Editing a nanobody against a Roseobacteraceae sterol carrier protein

The target was a sterol carrier protein from Roseobacteraceae, possibly one domain of a longer chain. The site spanned helices, a short strand and connecting loops, and the binder was a 122-residue nanobody.

Target sequence: MTKPTLEEMTAEMRKRVGEDSGFGHTVKFNFGDDGVIFIDAKNVPHVVSNEDNDAETIVNIKFGDFCKISDGSKDPTEAFMAGRMTIDGNVDAGWKLGSIIGPDRA

Starting nanobody: EVQLQASGGGFVQPGGSLRLSCAASGASSRIIATGWFRQAPGKEREFVSAIMLLSEIEHYYADSVKGRFTISRDNSKNTVYLQMNSLRAEDTATYYCAWVIYNPDGKLIKYWGQGTQVTVSS

Computed backbone of the complex, before any changes:
């Protein structure tokens, strides 16, 4: 019931991404003052960290909304169309990452 | 510069149907998404439906309209449609189309159309 911390969400994303998802891109989730989750899924083994590295694609979203999208209680399409989530860089890669880290993954 | 023209609103009785249209002009860049929002007096604008136009084309609906509304697109006319069936009084609102497009500077920009009024009343 409690909201996850950044560290807890990062561990969850590391689990969902795995060591070799085949995704082939780098993506950074930018939460502003709440920090980042950086995903290097271009290299194997994949790296998920809170380091503020450059990435091919940056997804800008509030941490709370990210958590709700991650647990399935908020629709990412609604957030994107409303402007609460924006994608800089490779928009196809940023959107596709949702299928890898979404609530439907084991 | 992209300009959006929304039309097709009107008065209809409960259970009736309307078809909204939103035509885009001046779009020379890649279209990422197109969709509809609505706003009733005194309420915040709410999401209705969208088509994501990425590597796969995906259609999305707010829960309140699923099964009653259908979003569609005519690529040859740069036009998105909203077929609204089984209309209810709570569907009364001004309906706005929105398009998300790469602008010439390579940034994603959202454009809004003028509203078209839908009134559902017996």
């Amino acid at each position: 019931m409690t909201k996850p911390t950044l560290e807890e969400m990062t561990a969850e994303m590391r689990k969902r991404v795995g060591e070799d998802s085949g995704f082939g891109h780098t993506v950074k989730f930018n939460f502003g003052d709440d920090g980042v989750i950086f995903i290097d899924a271009k290299n194997v083994p994949h790296v998920v960290s809170n380091e503020d590295n450059d990435a091919e694609t940056i997804v800008n979203i509030k941490f709370g909304d990210f958590c709700k999208i991650s647990d399935g209680s908020k629709d990412p399409t609604e957030a994107f169309m409303a402007g609460r989530m924006t994608i800089d860089g490779n928009v196809d890669a940023g959107w596709k990452l949702g299928s890898i880290i979404g609530p439907d993954r084991a | 510069e992209v300009q959006l023209q929304a039309s097709g609103g009107g008065f209809v009785q409960p259970g009736g149907s309307l078809r909204l249209s939103c035509a885009a002009s001046g779009a020379s860049s890649r279209i990422i998404a197109t969709g509809w929002f609505r706003q009733a007096p005194g309420k915040e604008r709410e999401f209705v439906s969208a088509i994501m136009l990425l590597s796969e084309i995906e259609h999305y609906y707010a829960d309140s309209v699923k099964g009653r509304f259908t979003i569609s697109r005519d690529n040859s006319k740069n036009t998105v449609y909203l077929q609204m069936n089984s209309l209810r009084a709570e569907d009364t609102a001004t309906y706005y189309c929105a398009w998300v497009i790469y602008n010439p500077d390579g940034k994603l920009i959202k454009y809004w159309g003028q509203g078209t009024q839908v009134t559902v009343s017996s």

The helices presented hydrophobic Phe80, Met81, Val91 and Trp95 beside charged Asp92 and Lys96, while the strand ran from Thr86 to Asp88, followed by Gly89. Numbering is sequential along each chain, not by an antibody scheme. Every residue named from 75 to 96 is the target's, and the rest are the binder's.

All structures and effects came from computed predictions of the interface, not from measurement. Each variant was made from, and compared with, the best design so far, called the parent.

Variant 1 combined T34M, E58M, A98L and Y102L. Thr34 and Ala98 had grazed target Met81, Glu58 had hydrogen-bonded to Trp95, and Tyr102 had touched Val91 and bonded to the Gly89 backbone. The prediction came out about level, so the parent stayed. Met58 packed on Trp95 and Leu98 on Met81, while Leu102 made no steady contact. New packing may have offset the lost hydrogen bonds.

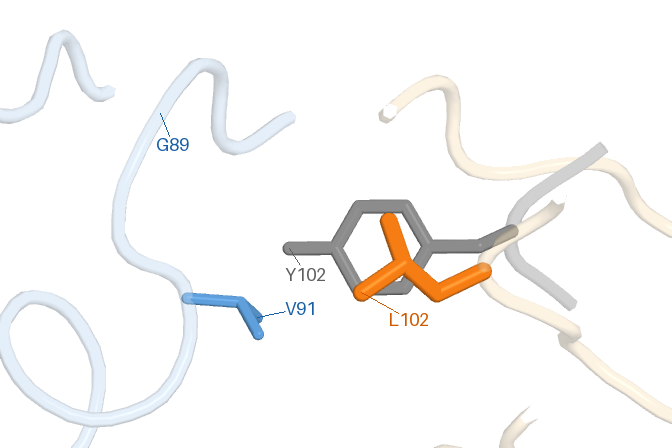
Y102L near target Gly89 and Val91, with the old side chain gray, the new one orange and target residues blue. In every panel, a dashed line is a polar contact in that particular model; a bond that most other predictions lack is treated as absent in the text.

Variant 2 carried L54I, S55V and Y102Q. Leu54 had packed on target Val91, Asp92 and Trp95, Ser55 had bonded to Asp92 through its backbone, and Tyr102 had met Gly89 and Val91. It came out ahead in the prediction and became the parent. Ile54 kept Val91 and Trp95, and Val55 lay against Asp92, Trp95 and Lys96. Gln102 made only faint contact and Glu58 lost its hydrogen bond, so hydrophobic packing from CDR2 was the likeliest gain.

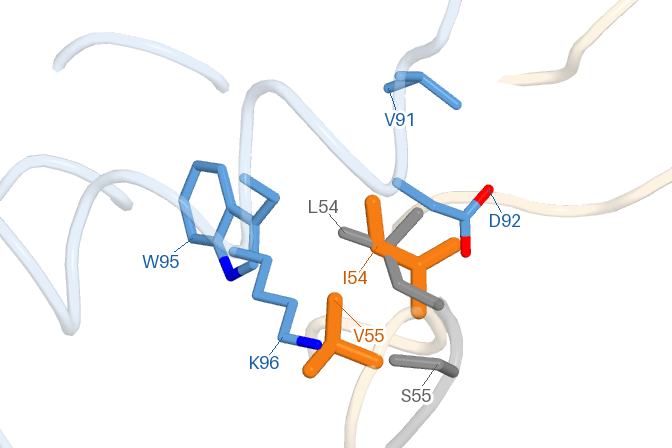
L54I and S55V with target Val91, Asp92, Trp95 and Lys96.

Variant 3 made R30I, G35T, I54R and Q102Y. Arg30 had formed a salt bridge with target Asp92, Gly35 had brushed Met81, Ile54 had covered Val91 and Trp95, and Gln102 had skimmed Gly89 and Val91. This design fell far behind, with no reliable predicted pose. Removing the salt bridge and placing a charge on a hydrophobic patch were both plausible costs.

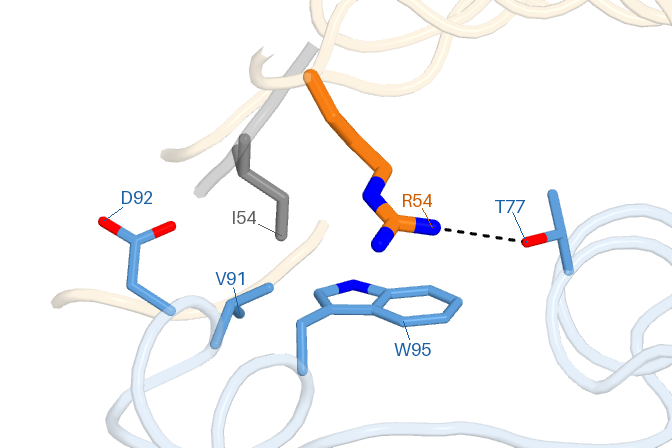
I54R with target Thr77, Val91, Asp92 and Trp95.

Variant 4 introduced A33G, M52I, G106Y and L108T. Ala33 had rested on target Met81, Met52 on Thr77, Phe80 and Trp95, and Leu108 on Phe80 and Val91, while Gly106 had no lasting contact. The prediction put it ahead, and all four edits were carried forward. Gly33 eased off Met81 as Ile52 reached it. Tyr106 paired backbone to backbone with Gly89, and Thr108 hydrogen-bonded to Asp88 and the Ile87 backbone. CDR3 had apparently gained a polar hold on the strand.

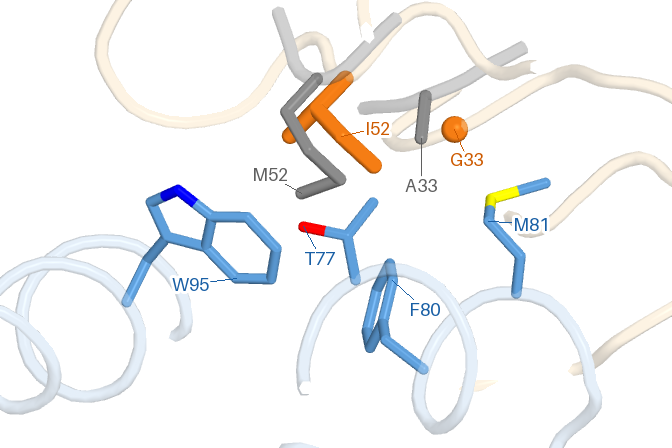
M52I and A33G with target Thr77, Phe80, Met81 and Trp95.

In variant 5 the edits were G33A, G35Y and I54Y. Both glycines had lightly touched target Met81, and Ile54 had spanned Phe80, Val91, Asp92 and Trp95. It came out far behind, and the model could not place it with confidence. Two added aromatic rings may have crowded the interface.

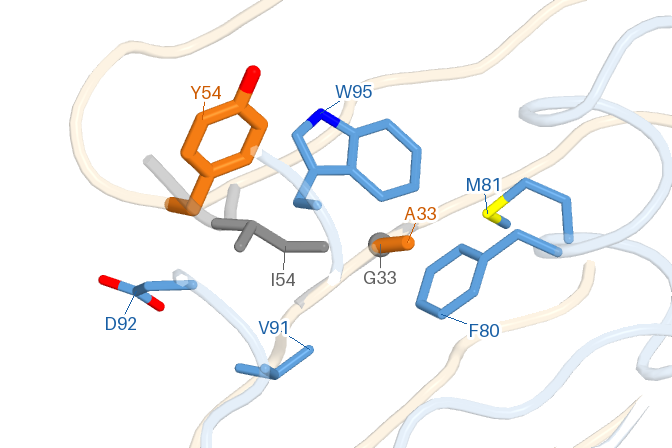
I54Y and G33A laid onto the parent's pose, with target Phe80, Met81, Val91, Asp92 and Trp95.

Variant 6 tried G35K, I52M, Y106T and K107R. Gly35 had bordered target Met81, Ile52 had packed on Thr77, Phe80, Met81 and Trp95, Tyr106 had paired with Gly89, and Lys107 had a salt bridge to Asp88. The result lay far behind the parent, again without a dependable pose. Burying lysine beside Met81 was one likely penalty.

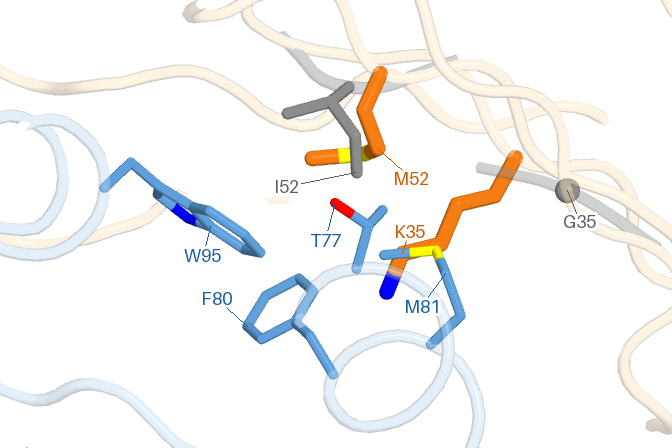
I52M and G35K with target Thr77, Phe80, Met81 and Trp95.

Variant 7 brought together I32L, T34S, P104S and K110P. Ile32 had touched target Phe80, Thr34 had grazed Met81, Pro104 had no steady partner, and Lys110 had lain on Ala82 and Gly83. It moved ahead in the prediction and took over as parent. Leu32 reached both Phe80 and Val91, Pro110 sat on Gly83, and framework Trp112 met Ala82, while the serines changed little. Broader packing perhaps outweighed the new closeness of two like charges, binder Arg45 and target Arg84.

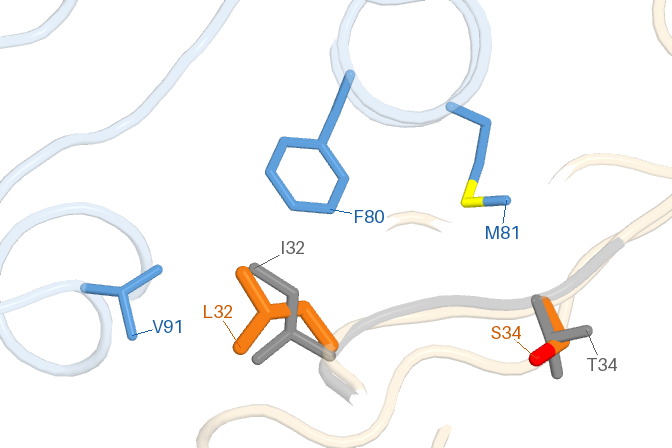
I32L and T34S with target Phe80, Met81 and Val91.

Variant 8 combined S34D, G35F, I52F and T108S. Ser34 and Gly35 had brushed target Met81, Ile52 had lain between Thr77, Phe80, Met81 and Trp95, and Thr108 had packed on Phe80 and Thr86 while bonding to Ile87 and Asp88. The prediction left it far behind. Phe35 reached Phe80 and Met81, but Phe52 kept only Trp95 and Ser108 only the Ile87 bond. Framework contacts with Glu78 and Ala82 vanished, suggesting that the rings propped the surfaces apart.

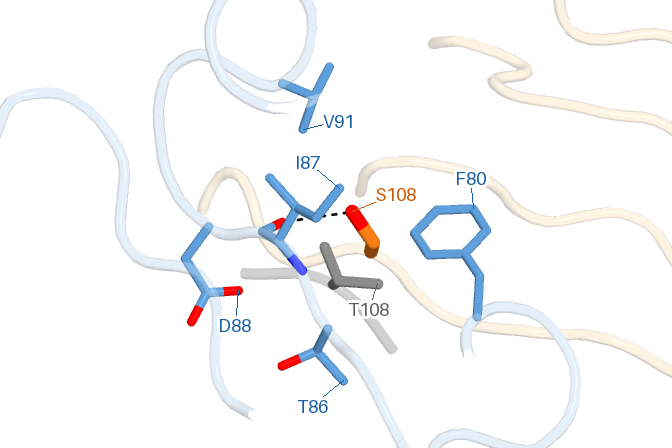
T108S with target Phe80, Thr86, Ile87, Asp88 and Val91.

Variant 9 carried I54G, V55P, I101L and Y106G. Ile54 and Val55 had covered the target's Val91 to Lys96 helix, Ile101 had no regular contact, and Tyr106 had paired with Gly89. It came out behind. Gly54 and Pro55 retained only Trp95, so thinner packing was the probable cost. Gly106 kept the Gly89 bond, which needed no side chain.

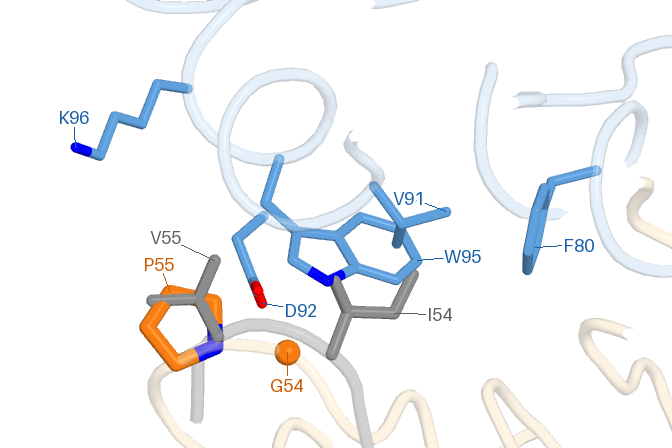
I54G and V55P with target Phe80, Val91, Asp92, Trp95 and Lys96.

Variant 10 made G33S, G35S, V100P and Y106R. The glycines had skimmed target Met81, Val100 had packed on Phe80 and Met81, and Tyr106 on Gly89. The prediction placed it behind the parent. Pro100 kept both partners, Arg106 added a bond to Gly89, and Ser35 pressed on Met81, but Ile52 lost Phe80. Even small polar side chains may have fitted poorly beside Met81.

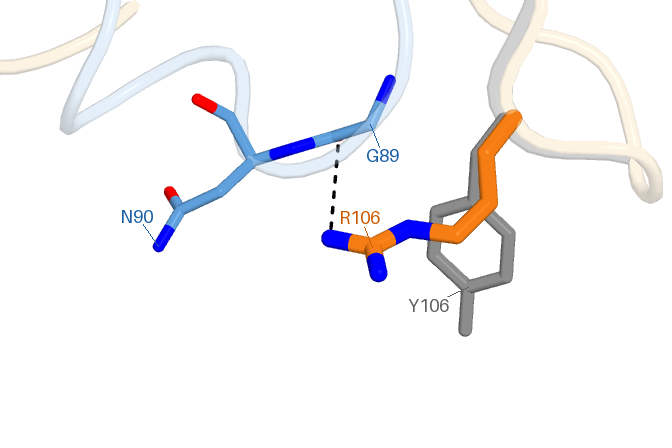
Y106R with target Gly89 and Asn90.

Variant 11 restored earlier residues through S34T, I54L and Q102Y. Ser34 had grazed target Met81, Ile54 had touched Phe80, Val91, Asp92 and Trp95, and Gln102 had bonded to the Gly89 backbone. This combination came out behind. All those contacts survived and Tyr102 added Val91, but Val55 lost Trp95, and Thr108 lost Thr86 and its Asp88 bond. The cost may have fallen on these unedited residues.

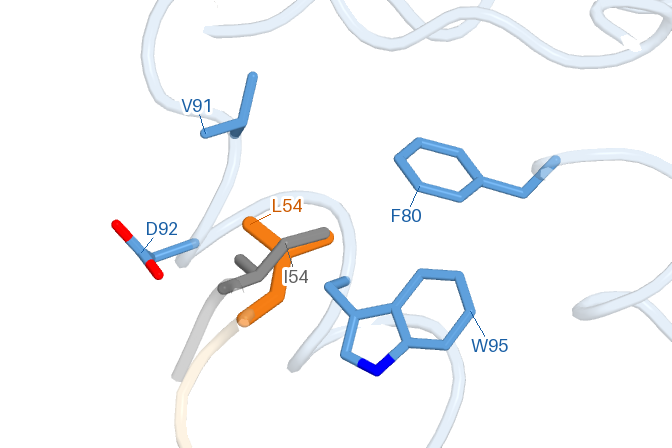
I54L with target Phe80, Val91, Asp92 and Trp95.

Variant 12 introduced S34G, A50K and Y106F. Ser34 had brushed target Met81, Ala50 had packed on it, and Tyr106 had paired with Gly89. It finished far behind in the prediction. Lys50 gained a salt bridge to Asp75 and a hydrogen bond to Thr77, and Phe106 held Gly89, but framework Phe37 lost Met81 and Ala82. The long lysine probably disturbed more packing than its polar bonds repaid.

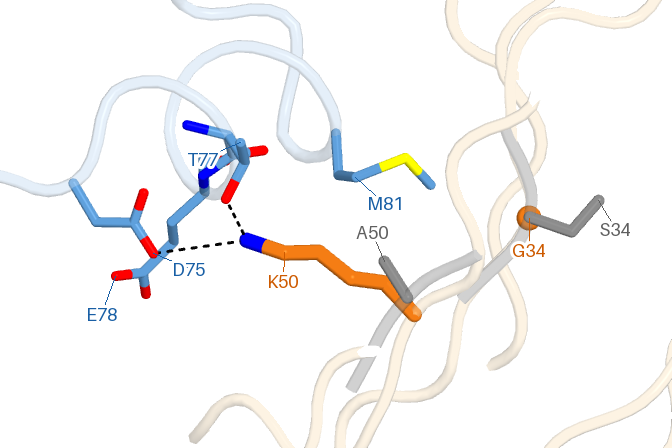
A50K and S34G with target Asp75, Thr77, Glu78 and Met81.

Variant 13 tried L32F, I52L, A98L and T108V. Leu32 and Ile52 had packed around target Phe80, Ala98 had grazed Met81, and Thr108 had bonded to the strand. The prediction had it far behind. Phe32 and Leu52 kept the same partners and Leu98 packed on Met81, but Val108 held only Phe80, and Gln102 lost Gly89. Valine has threonine's shape without its hydroxyl, which may explain the broken strand bonds.

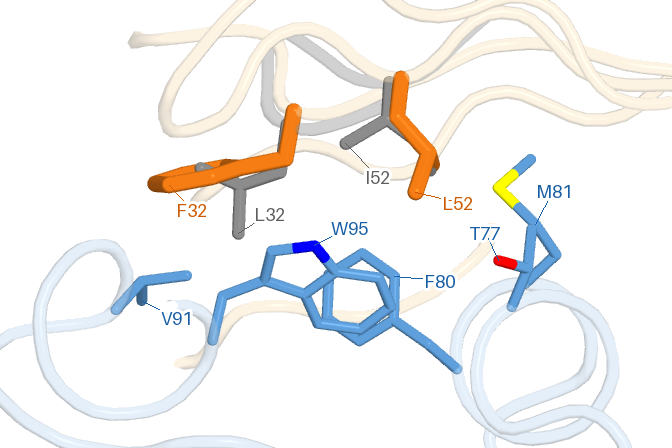
I52L and L32F with target Thr77, Phe80, Met81, Val91 and Trp95.

In variant 14 the edits were S34G, V100T, Q102Y and Y106W. Ser34 had skimmed target Met81, Val100 had packed on Phe80 and Met81, and Gln102 and Tyr106 had bonded to Gly89. It came out behind. Both Gly89 bonds remained, but Thr100 lost Met81, hinting that a hydroxyl suited this hydrophobic spot poorly.

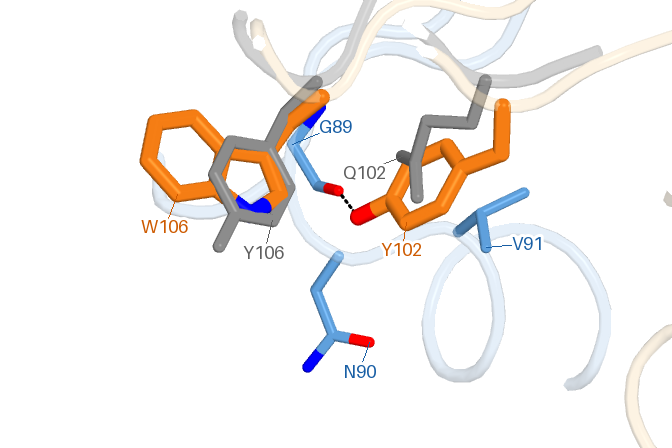
Y106W and Q102Y with target Gly89, Asn90 and Val91.

Variant 15 combined R30N, G33A, I54L and K107P. Arg30 and Lys107 had formed salt bridges with target Asp92 and Asp88, Gly33 had grazed Met81, and Ile54 had touched Phe80, Val91, Asp92 and Trp95. The design dropped far behind. Both bridges disappeared and Leu54 lost Asp92. Ala33 packed on Met81 while Ile52 lost Phe80 and Met81, so crowding may have compounded the loss of charge pairing.

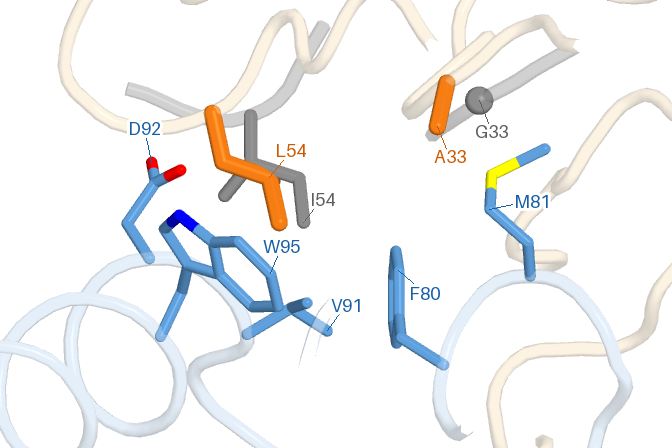
I54L and G33A with target Phe80, Met81, Val91, Asp92 and Trp95.

Variant 16 carried I52V, V55L, T108I and P110K. Ile52 had reached target Thr77, Phe80, Met81 and Trp95, Val55 had covered Asp92, Trp95 and Lys96, Thr108 had bonded to the strand, and Pro110 had touched Gly83. In the prediction it came out far behind. Leu55 kept its partners and Lys110 bonded to the Ala82 backbone, but the shorter Val52 missed Phe80 and Met81. Ile108 made no hydrogen bonds and both Gly89 bonds broke, probably loosening CDR3.

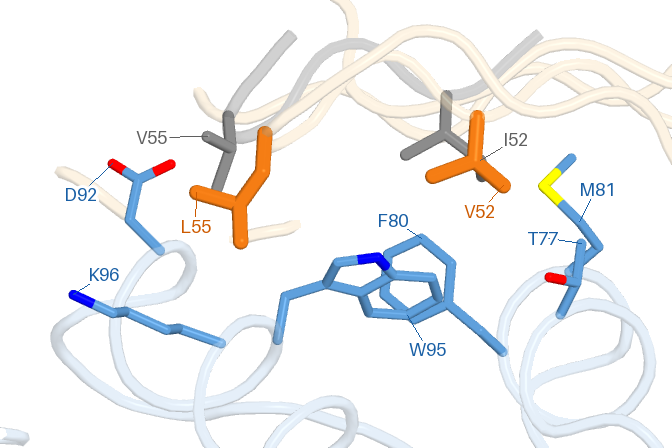
V55L and I52V with target Thr77, Phe80, Met81, Asp92, Trp95 and Lys96.

Variant 17 made S34W, I54H and T108V. Ser34 had brushed target Met81, Ile54 had packed from Phe80 across to Trp95, and Thr108 had bonded to Ile87 and Asp88. It ended far behind the parent. Trp34 still only grazed Met81, His54 kept just Trp95, and Val108 packed without hydrogen bonding. The holds on helix and strand seemed to weaken together.

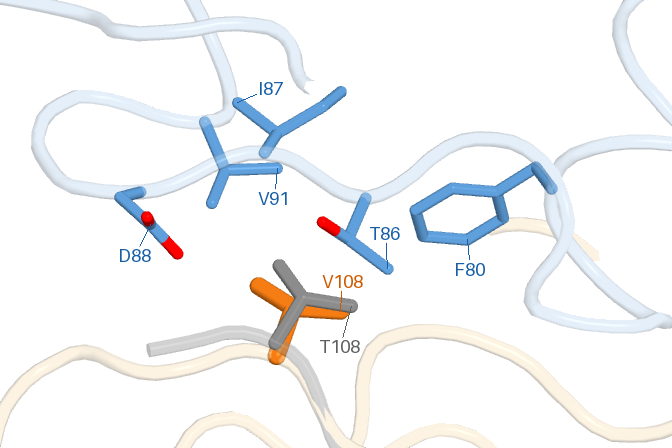
T108V with target Phe80, Thr86, Ile87, Asp88 and Val91.

The best design was variant 7, which also carried the edits of variants 2 and 4. It came out far ahead of the starting nanobody, with a confidently predicted interface.

Final sequence: EVQLQASGGGFVQPGGSLRLSCAASGASSRILGSGWFRQAPGKEREFVSAIILIVEIEHYYADSVKGRFTISRDNSKNTVYLQMNSLRAEDTATYYCAWVIQNSDYKTIPYWGQGTQVTVSS

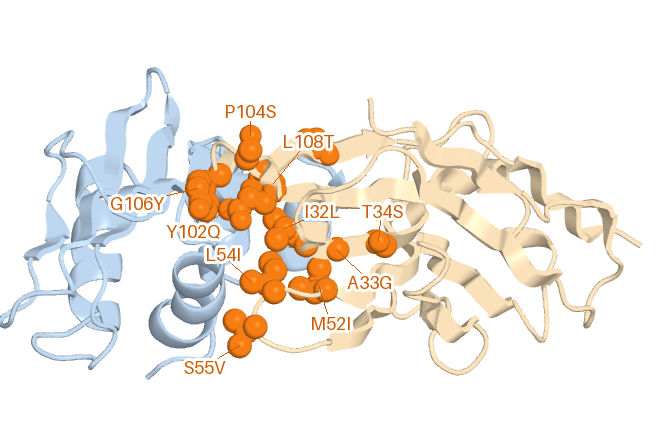
The final complex, with the target pale blue, the binder pale orange and side chains differing from the start as orange spheres.

Because edits came in groups, no single preference was isolated. Overall, the predictions favored medium-sized aliphatic side chains over the target's Phe80, Met81, Val91 and Trp95, supplied by binder Leu32, Ile52, Ile54, Val55 and Val100. Near Met81 they favored small residues, namely Gly33, Gly35 and Ala50, with framework Phe37 packing alongside. Along the strand and Gly89 they favored hydrogen bonds from Thr108, Gln102 and the backbone of residue 106. Positive Arg30 and Lys107 matched target Asp92 and Asp88.

The edits to avoid, going by these predictions, were any side chain at 35, a long charged one at 50, rings or other substitutes for isoleucine at 52 and 54, replacement of Thr108, and removal of the salt bridges. New contacts tended not to help when existing packing or strand bonds were lost with them.